# Computational notebook: a two-helix minibinder against thymidylate kinase

Target: thymidylate kinase from *Gloeobacter violaceus* (the chain shown may be one domain of it), MFITFEGGEGCGKTTQLTLLGDWLEKRCHRVVRTREPGGTALGRSLRGLLLDARSEITPTAELLLYATDRAEHLARVVRPALASGAAVLCDRFSDSTVAYQGYGRGLDLGLIERLNAIATGGLLPDLTFWLKLDPQAGLVRRLASNGNTPDRIEAETLAFHQRVHMGFAALANRYPGRIRPVDAGLSVEATAEQIRSAVDVFLNENQSKLEK

Starting binder, 68 residues: QSENEEVVESLERIMEKIEEAIEKVKKDDDMDDDDKKEEIKLFKRALKFVKRLYKIFKKAVDEEEKDQ

The two are predicted to dock like this:
Amino acid sequence: MFITFEGGEGCGKTTQLTLLGDWLEKRCHRVVRTREPGGTALGRSLRGLLLDARSEITPTAELLLYATDRAEHLARVVRPALASGAAVLCDRFSDSTVAYQGYGRGLDLGLIERLNAIATGGLLPDLTFWLKLDPQAGLVRRLASNGNTPDRIEAETLAFHQRVHMGFAALANRYPGRIRPVDAGLSVEATAEQIRSAVDVFLNENQSKLEK
Amino acid sequence: QSENEEVVESLERIMEKIEEAIEKVKKDDDMDDDDKKEEIKLFKRALKFVKRLYKIFKKAVDEEEKDQ
């Protein structure tokens, strides 16, 4: 079972991933918790190359480096964990590239689709939770928590983050079976209950198919 | 300039940056040899994937040129 968490800045992906992971472990699931970018040592090393992105690395080069990180992450973390029977919970995945590099930066969606297919070998999540939150509210929450030092993505305009939000909305409309919007403006527990309910349904449906 | 040509140019620059990063690691007097070896190994894996992308997109560029 491969589950991803998506959304703009400050929407609570880490919190909800932790809560779902804890809930699954209490139900005797083995859980691997990971993230992109930086889910591997390579991801950390690639940050040194990306630090000059403001002056030297084009959006296309940035996209290609993220594809490289994703390919490594699947090979070293995600695929081995799934093969061992673990549930994998991942903070950001291929949908983030569509939203940020596609809708946010204006890169070609067809190119992004090709690169995601190459990097993942066609692996898709079983479920993706879009933690839906107003972009301005998310940026305020994020900046308050990190002491007002924005990272490269947080330094982008509000208009950029609004395009990212529209990108996630477009993805949720195109893939309603996989991508589930959840209201991240509610309490942490109310959001977690939406997520747990959807995962419980998914698990019961797969048990019914196994009984055939 | 085609989308494929733009990708090829970007991949060429990325390969150069990764090779520069490898040389910087080799010259870093503050890293011990085991850390250097591991870091270089990571960059070489990144380079391998970037070279695979280069081959794919370079082939697409060459096909476009033949169709002209």
């Amino acid at each position: 079972m491969f589950i991803t968490f998506e959304g703009g800045e400050g929407c609570g992906k880490t919190t909800q991933l932790t809560l779902l992971g804890d809930w699954l472990e209490k139900r005797c699931h083995r859980v691997v918790r990971t993230r992109e970018p930086g889910g591997t040592a390579l991801g950390r090393s690639l940050r040194g190359l990306l630090l000059d992105a403001r002056s030297e690395i084009t959006p296309t080069a940035e996209l290609l480096l993220y594809a490289t990180d994703r390919a490594e992450h699947l090979a070293r973390v995600v695929r081995p964990a799934l093969a061992s029977g673990a549930a994998v919970l991942c903070d950001r995945f291929s949908d983030s590239t569509v939203a940020y590099q596609g809708y946010g930066r204006g890169l070609d969606l067809g190119l992004i689709e090709r690169l995601n297919a190459i990097a993942t070998g066609g692996l898709l999540p079983d479920l993706t939770f879009w933690l839906k939150l107003d972009p301005q509210a998310g940026l305020v929450r994020r900046l308050a928590s990190n002491g007002n030092t924005p990272d490269r993505i947080e330094a982008e305009t509000l208009a950029f983050h609004q395009r990212v939000h529209m990108g996630f909305a477009a993805l949720a409309n195109r893939y309603p079976g996989r991508i589930r919007p959840v209201d991240a403006g509610l309490s942490v527990e109310a959001t977690a209950e939406q997520i747990r309910s959807a995962v419980d349904v998914f698990l019961n449906e797969n048990q019914s198919k196994l009984e055939k | 300039q085609s989308e494929n040509e733009e990708v090829v140019e970007s991949l060429e620059r990325i390969m150069e940056k990764i090779e520069e990063a490898i040389e910087k690691v080799k010259k870093d007097d503050d890293m011990d040899d085991d850390d250097k070896k591991e870091e270089i190994k990571l960059f070489k894996r990144a380079l391998k994937f970037v070279k695979r992308l280069y081959k794919i997109f370079k082939k697409a560029v060459d096909e476009e040129e033949k169709d002209q």

No measured affinities support anything below: the structures and the binding outcomes are all computed predictions.

## 1. L11M, A46Y, F49Q

This mutant carries L11M and A46Y with F49Q. Of the two, the starting design is predicted to be the better binder by a wide margin, so it remains the current lead. In the lead, L11 on helix 1 rests on target L64, while on helix 2 A46 meets target L42 and F49 covers A67, T68, A71, I118 and A119. The mutant has no reliable modelled placement, so its new contacts cannot be read. Exchanging the aromatic F49 for a polar amide may hurt, but the three mutations are not separated.

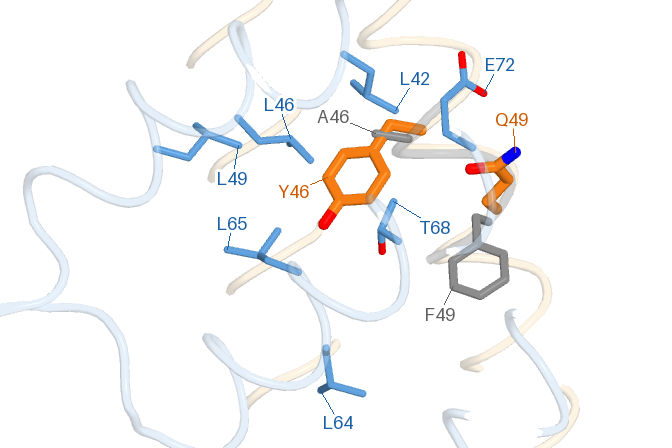
Close-up of F49Q and A46Y laid onto the earlier design's pose, with the old side chains gray, the new ones orange and target residues, including L42, L64, T68 and E72, blue. Each close-up shows one of several predicted models, with close polar atoms joined by dashes; the discussion ignores those that don't recur across predictions.

## 2. S10Y, I14W, F43V

The next mutant combines S10Y, I14W and F43V. Relative to the current lead, the set is predicted to make a much poorer binder, and the lead stands. There, S10 sits against target T60 and I14 against A61 and L64, both from helix 1; F43 on helix 2 reaches S45 and L49. Again the model does not settle on a pose. Two much larger helix 1 side chains may be hard to fit beside T60 and A61, though F43V could equally contribute.

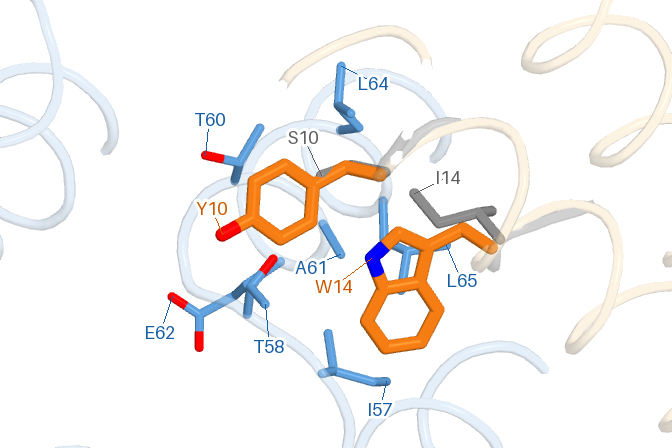
Close-up of I14W and S10Y laid onto the earlier design's pose, with target residues including T58, T60, A61, L64 and L65.

## 3. F49L

F49L is a single mutation on helix 2. Flag on F49L: a plain loss of affinity is predicted, and the current lead is kept. F49 touches target A67, T68, A71, I118 and A119, the broadest set of contacts made by any one binder residue here. Leucine keeps the hydrophobic character but loses the aromatic ring, and the model no longer places the binder with confidence. With only one mutation in play, the result suggests that greasiness alone is not enough at position 49.

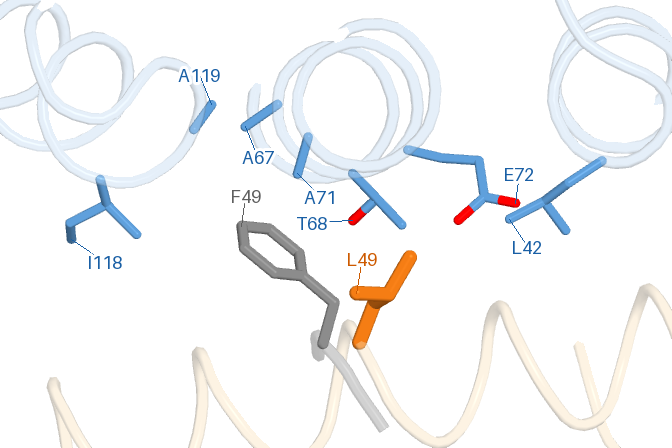
Close-up of F49L, with target residues L42, A67, T68, A71, E72, I118 and A119.

## 4. E3I, A60L

This mutant pairs E3I, near the start of helix 1, with A60L, toward the end of helix 2. Mutations: E3I, A60L; predicted binding call: greatly improved, so both are carried forward in the new lead. E3 places a negative charge near target D108, also negative. I3 still lies against D108 and adds L111. A60 has no steady target contact, whereas L60 just grazes R114. Removing the like-charge clash is a likely part of the gain, but the pair is not separated.

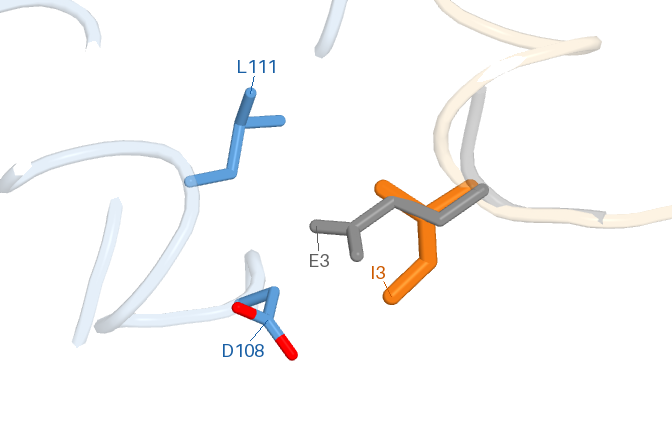
Close-up of E3I beside target residues D108 and L111.

## 5. I56A

I56A trims one side chain on helix 2. Consider this mutation, which is predicted to worsen binding severely; the current lead is unchanged. In the lead, I56 contacts target I118, a hydrophobic pairing. Alanine is much smaller, and the mutant has no dependable modelled pose. The likely reason is lost hydrophobic contact with I118, although the unresolved pose prevents a direct check.

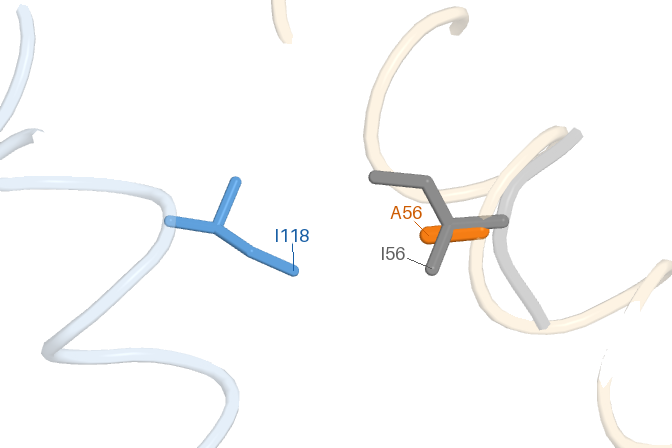
Close-up of I56A beside target residue I118.

## 6. E65R

E65R reverses a charge near the binder's C-terminal end. Of the two, neither is predicted to be the better binder, and the current lead is retained. E65 has no steady contact with the target, and neither does R65. Elsewhere, binder K17 picks up target L50, with no apparent benefit. A charge swap away from the interface would be expected to matter little, which fits this result.

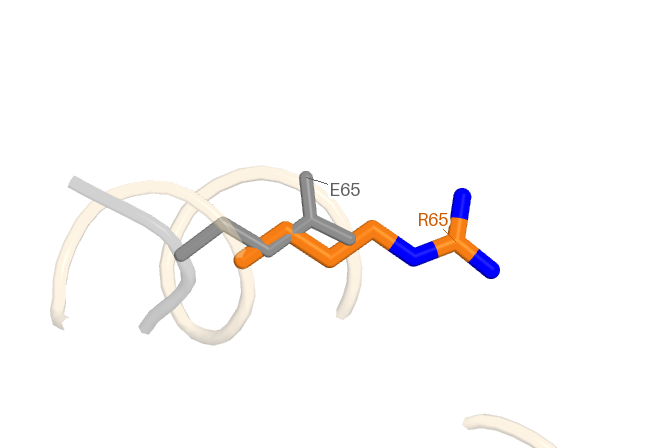
Close-up of E65R, with no target residue near enough to be drawn.

## 7. R45K, F57Q, L60A

This mutant makes three helix 2 mutations: R45K, F57Q and L60A. Relative to the current lead, it is predicted to be a far poorer binder, so the lead stays. R45 forms a salt bridge with target E72 while also lying close to the like-charged R76. F57 covers L111, R114 and L115, and L60 lightly meets R114. None of the replacements can be placed reliably. Putting a polar side chain where F57 meets two leucines is a plausible cause, but the other two mutations may share it.

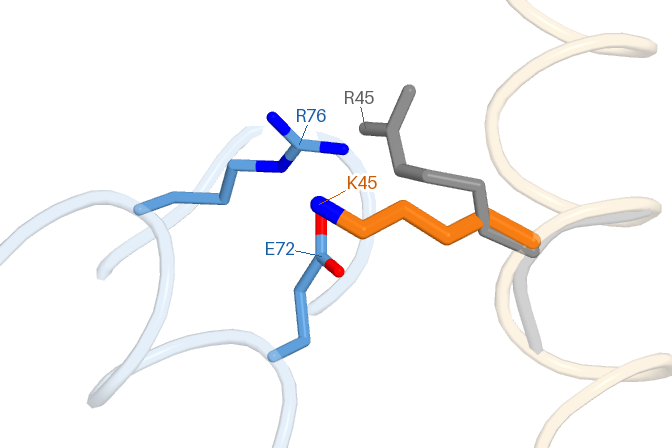
Close-up of R45K laid onto the earlier design's pose, with target residues E72 and R76.

## 8. S10T, I14L, V50M

S10T and I14L on helix 1 join V50M on helix 2. Flag on this set: a plain affinity gain is predicted, and all three mutations enter the new lead. S10 makes only light contact around target T58, T60, A61 and L64; T10 settles more firmly on T60, A61 and L64. L14 keeps the contacts I14 had with A61, L64 and L65. M50 turns V50's slight touch on T68 into a fuller one. Modestly larger side chains at 10 and 50 may explain the gain, but no single mutation earns the credit.

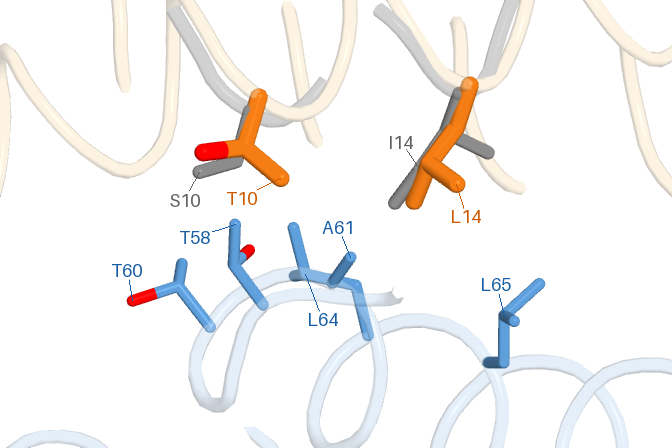
Close-up of S10T and I14L, with target residues T58, T60, A61, L64 and L65.

## 9. F43W

F43W replaces one aromatic side chain with a larger one on helix 2. Mutation: F43W; predicted binding call: about unchanged, so the current lead keeps F43. F43 contacts target L42 and S45. W43 holds both and adds L46 and L49, while binder I18 also gains L49. These extra contacts bring no predicted benefit, and the contact picture does not say why.

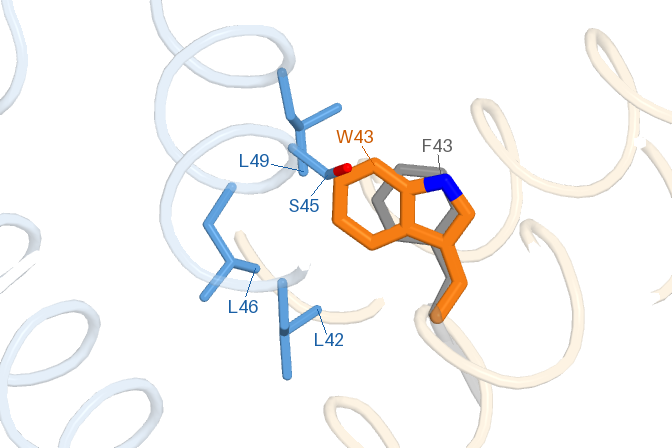
Close-up of F43W, with target residues L42, S45, L46 and L49.

## 10. R45Q

R45Q removes a positive charge from helix 2. Consider this mutation, which is predicted to worsen binding greatly; the current lead keeps R45. Arginine pairs with target E72 through a salt bridge and lies against R76, despite their like charges. Q45 only lightly meets E72 and R76. Glutamine is neutral and cannot form that salt bridge, the likeliest reason for the loss. Relieving the repulsion from R76 evidently does not compensate in the prediction.

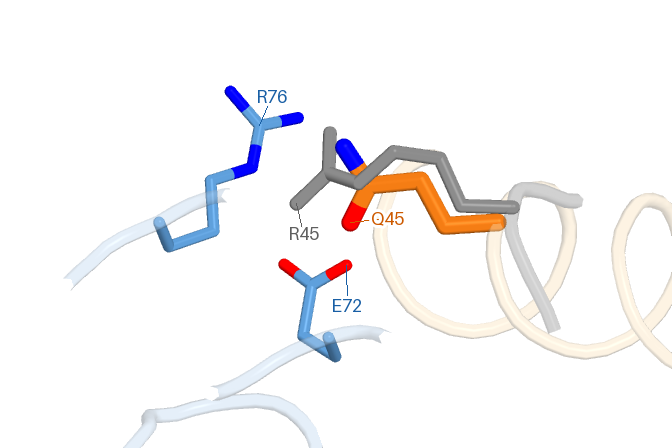
Close-up of R45Q, with target residues E72 and R76.

## 11. R13E, A46Y, I56F

This mutant combines R13E on helix 1 with A46Y and I56F on helix 2. Of the two, the current lead is predicted to be the better binder, by a plain margin, and it is kept. R13's light touch on target T58 disappears with E13. Y46 trades A46's contact with L42 for L46, T68 and E72, and F56 keeps I118 while adding R114. Binder K17 and F43 gain contacts too. More contacts therefore accompany weaker predicted binding, and they do not show which mutation is responsible.

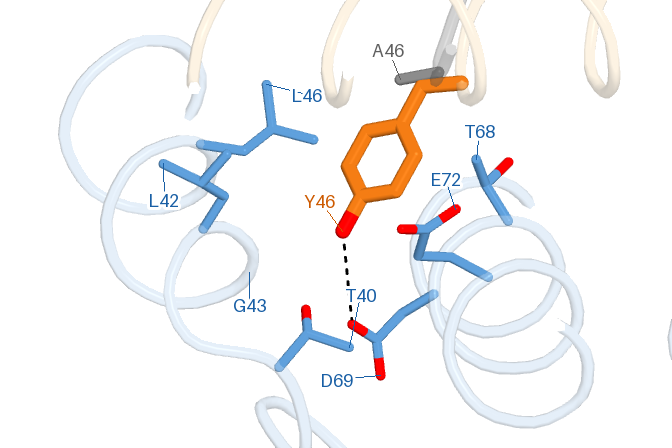
Close-up of A46Y, with target residues including L42, L46, T68 and E72.

## 12. T10Y, L42F

T10Y on helix 1 is paired with L42F on helix 2. Relative to the current lead, the pair is predicted to make a much poorer binder, so T10 and L42 remain. T10 sits on target T60, A61 and L64; binder L42 sits on target A41 and L42. The mutant's pose is unresolved. Both replacements are bulky aromatics, and crowding at either site is possible, but the two cannot be told apart.

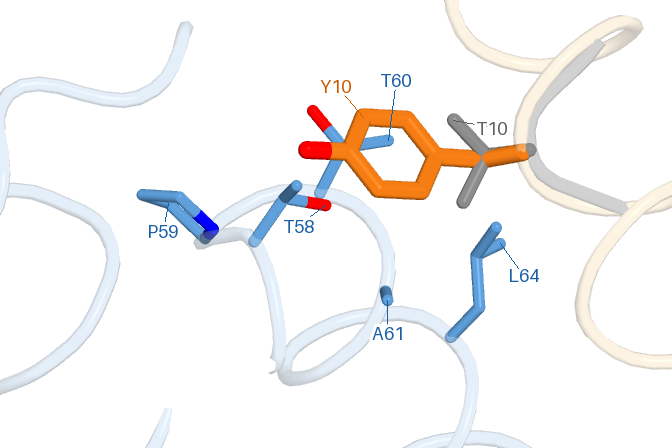
Close-up of T10Y laid onto the earlier design's pose, with target residues T58, P59, T60, A61 and L64.

## 13. L11Q, R52N

L11Q changes helix 1 and R52N changes helix 2. Flag on this pair: a large affinity loss is predicted, and the current lead holds. Q11 still touches target L64, as L11 does, but a polar amide is a poorer partner for leucine, which may contribute. N52 loses R52's faint contact with I118. Elsewhere, E6 no longer lies against T60, and M50 moves from T68 to L64. The separate effects remain unknown.

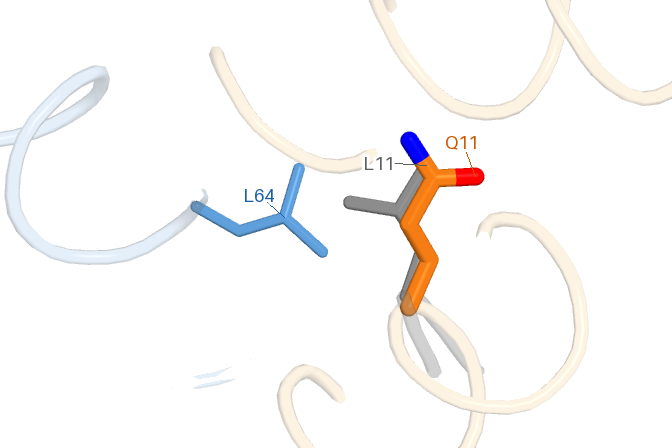
Close-up of L11Q beside target residue L64.

## 14. L14K, L53A

L14K places a charge on helix 1, and L53A shortens a side chain on helix 2. Mutations: L14K, L53A; predicted binding call: greatly weakened, so neither is adopted. L14 rests on target A61, L64 and L65, while K14 only brushes L50 and A61. L53 meets L115 and I118, but A53 keeps just a trace of I118. The whole pose shifts, and V7 loses L64 as M50 loses T68. Both mutations reduce hydrophobic contact, the probable cause, though their shares are unclear.

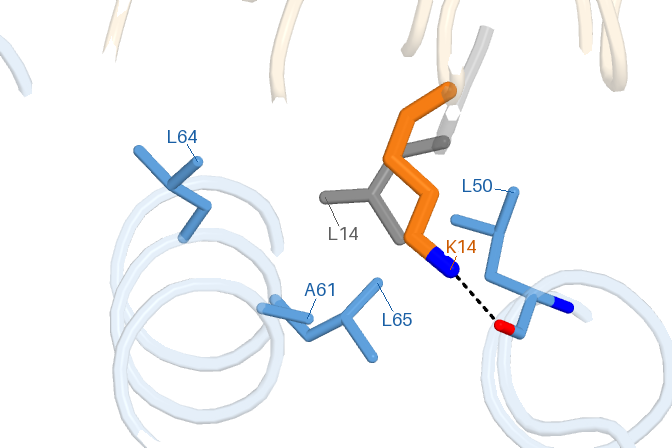
Close-up of L14K, with target residues L50, A61, L64 and L65.

## 15. A21I

A21I enlarges a hydrophobic side chain on helix 1. Consider this mutation, which is predicted to improve binding plainly; it joins the lead. Neither A21 nor I21 has a steady target contact, so the interface does not explain the gain. An effect within the binder itself is possible, but the contacts do not show one.

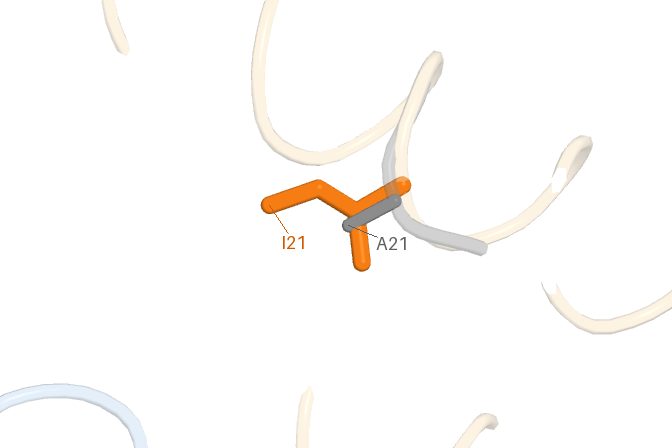
Close-up of A21I, with no target residue near enough to be drawn.

## The final lead

The last mutant is the best overall, with predicted binding far better than the starting design's. It carries E3I, S10T, I14L, A21I, V50M and A60L.

Final binder: QSINEEVVETLERLMEKIEEIIEKVKKDDDMDDDDKKEEIKLFKRALKFMKRLYKIFKKLVDEEEKDQ

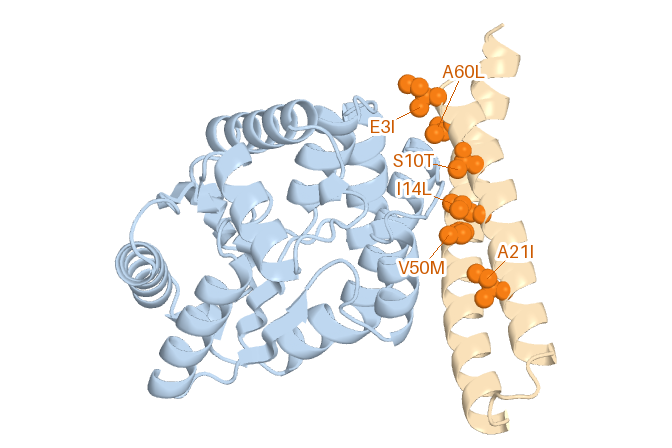
The whole final complex, with the target pale blue, the binder pale orange and the side chains that differ from the start shown as orange spheres.

## What this target wants from a binder

The predictions favor two helices that present mostly hydrophobic side chains, with a well-placed positive charge.

On helix 1, the modelled interface runs through positions 3, 6, 7, 10, 11 and 14. Position 3 appears to suit an uncharged, hydrophobic residue near target D108 and L111. E6 hydrogen-bonds to T60, and V7 meets L64 and L111. Threonine at 10 and leucine at 14 belong to a favorable set; tyrosine at 10, and tryptophan or lysine at 14, appear only in losing combinations. Leucine remains the safe choice at 11.

On helix 2, F49 has the clearest aromatic preference: leucine alone weakens predicted binding. R45 should keep its charge opposite E72, since glutamine alone is costly; lysine remains unresolved because it was tested only in a group. I56 needs more bulk than alanine against I118. Position 43 tolerates phenylalanine or tryptophan. L42, A46, L53 and F57 are best left alone, though their replacements were never tested singly. M50 and L60 add contacts with T68 and R114, with their individual value unproven.

The main things to avoid are negative charge beside D108, loss of the positive charge facing E72, and polar or undersized side chains in the hydrophobic contacts. Extra contacts are no guarantee: F43W gains several without a predicted benefit, while A21I helps without touching the target.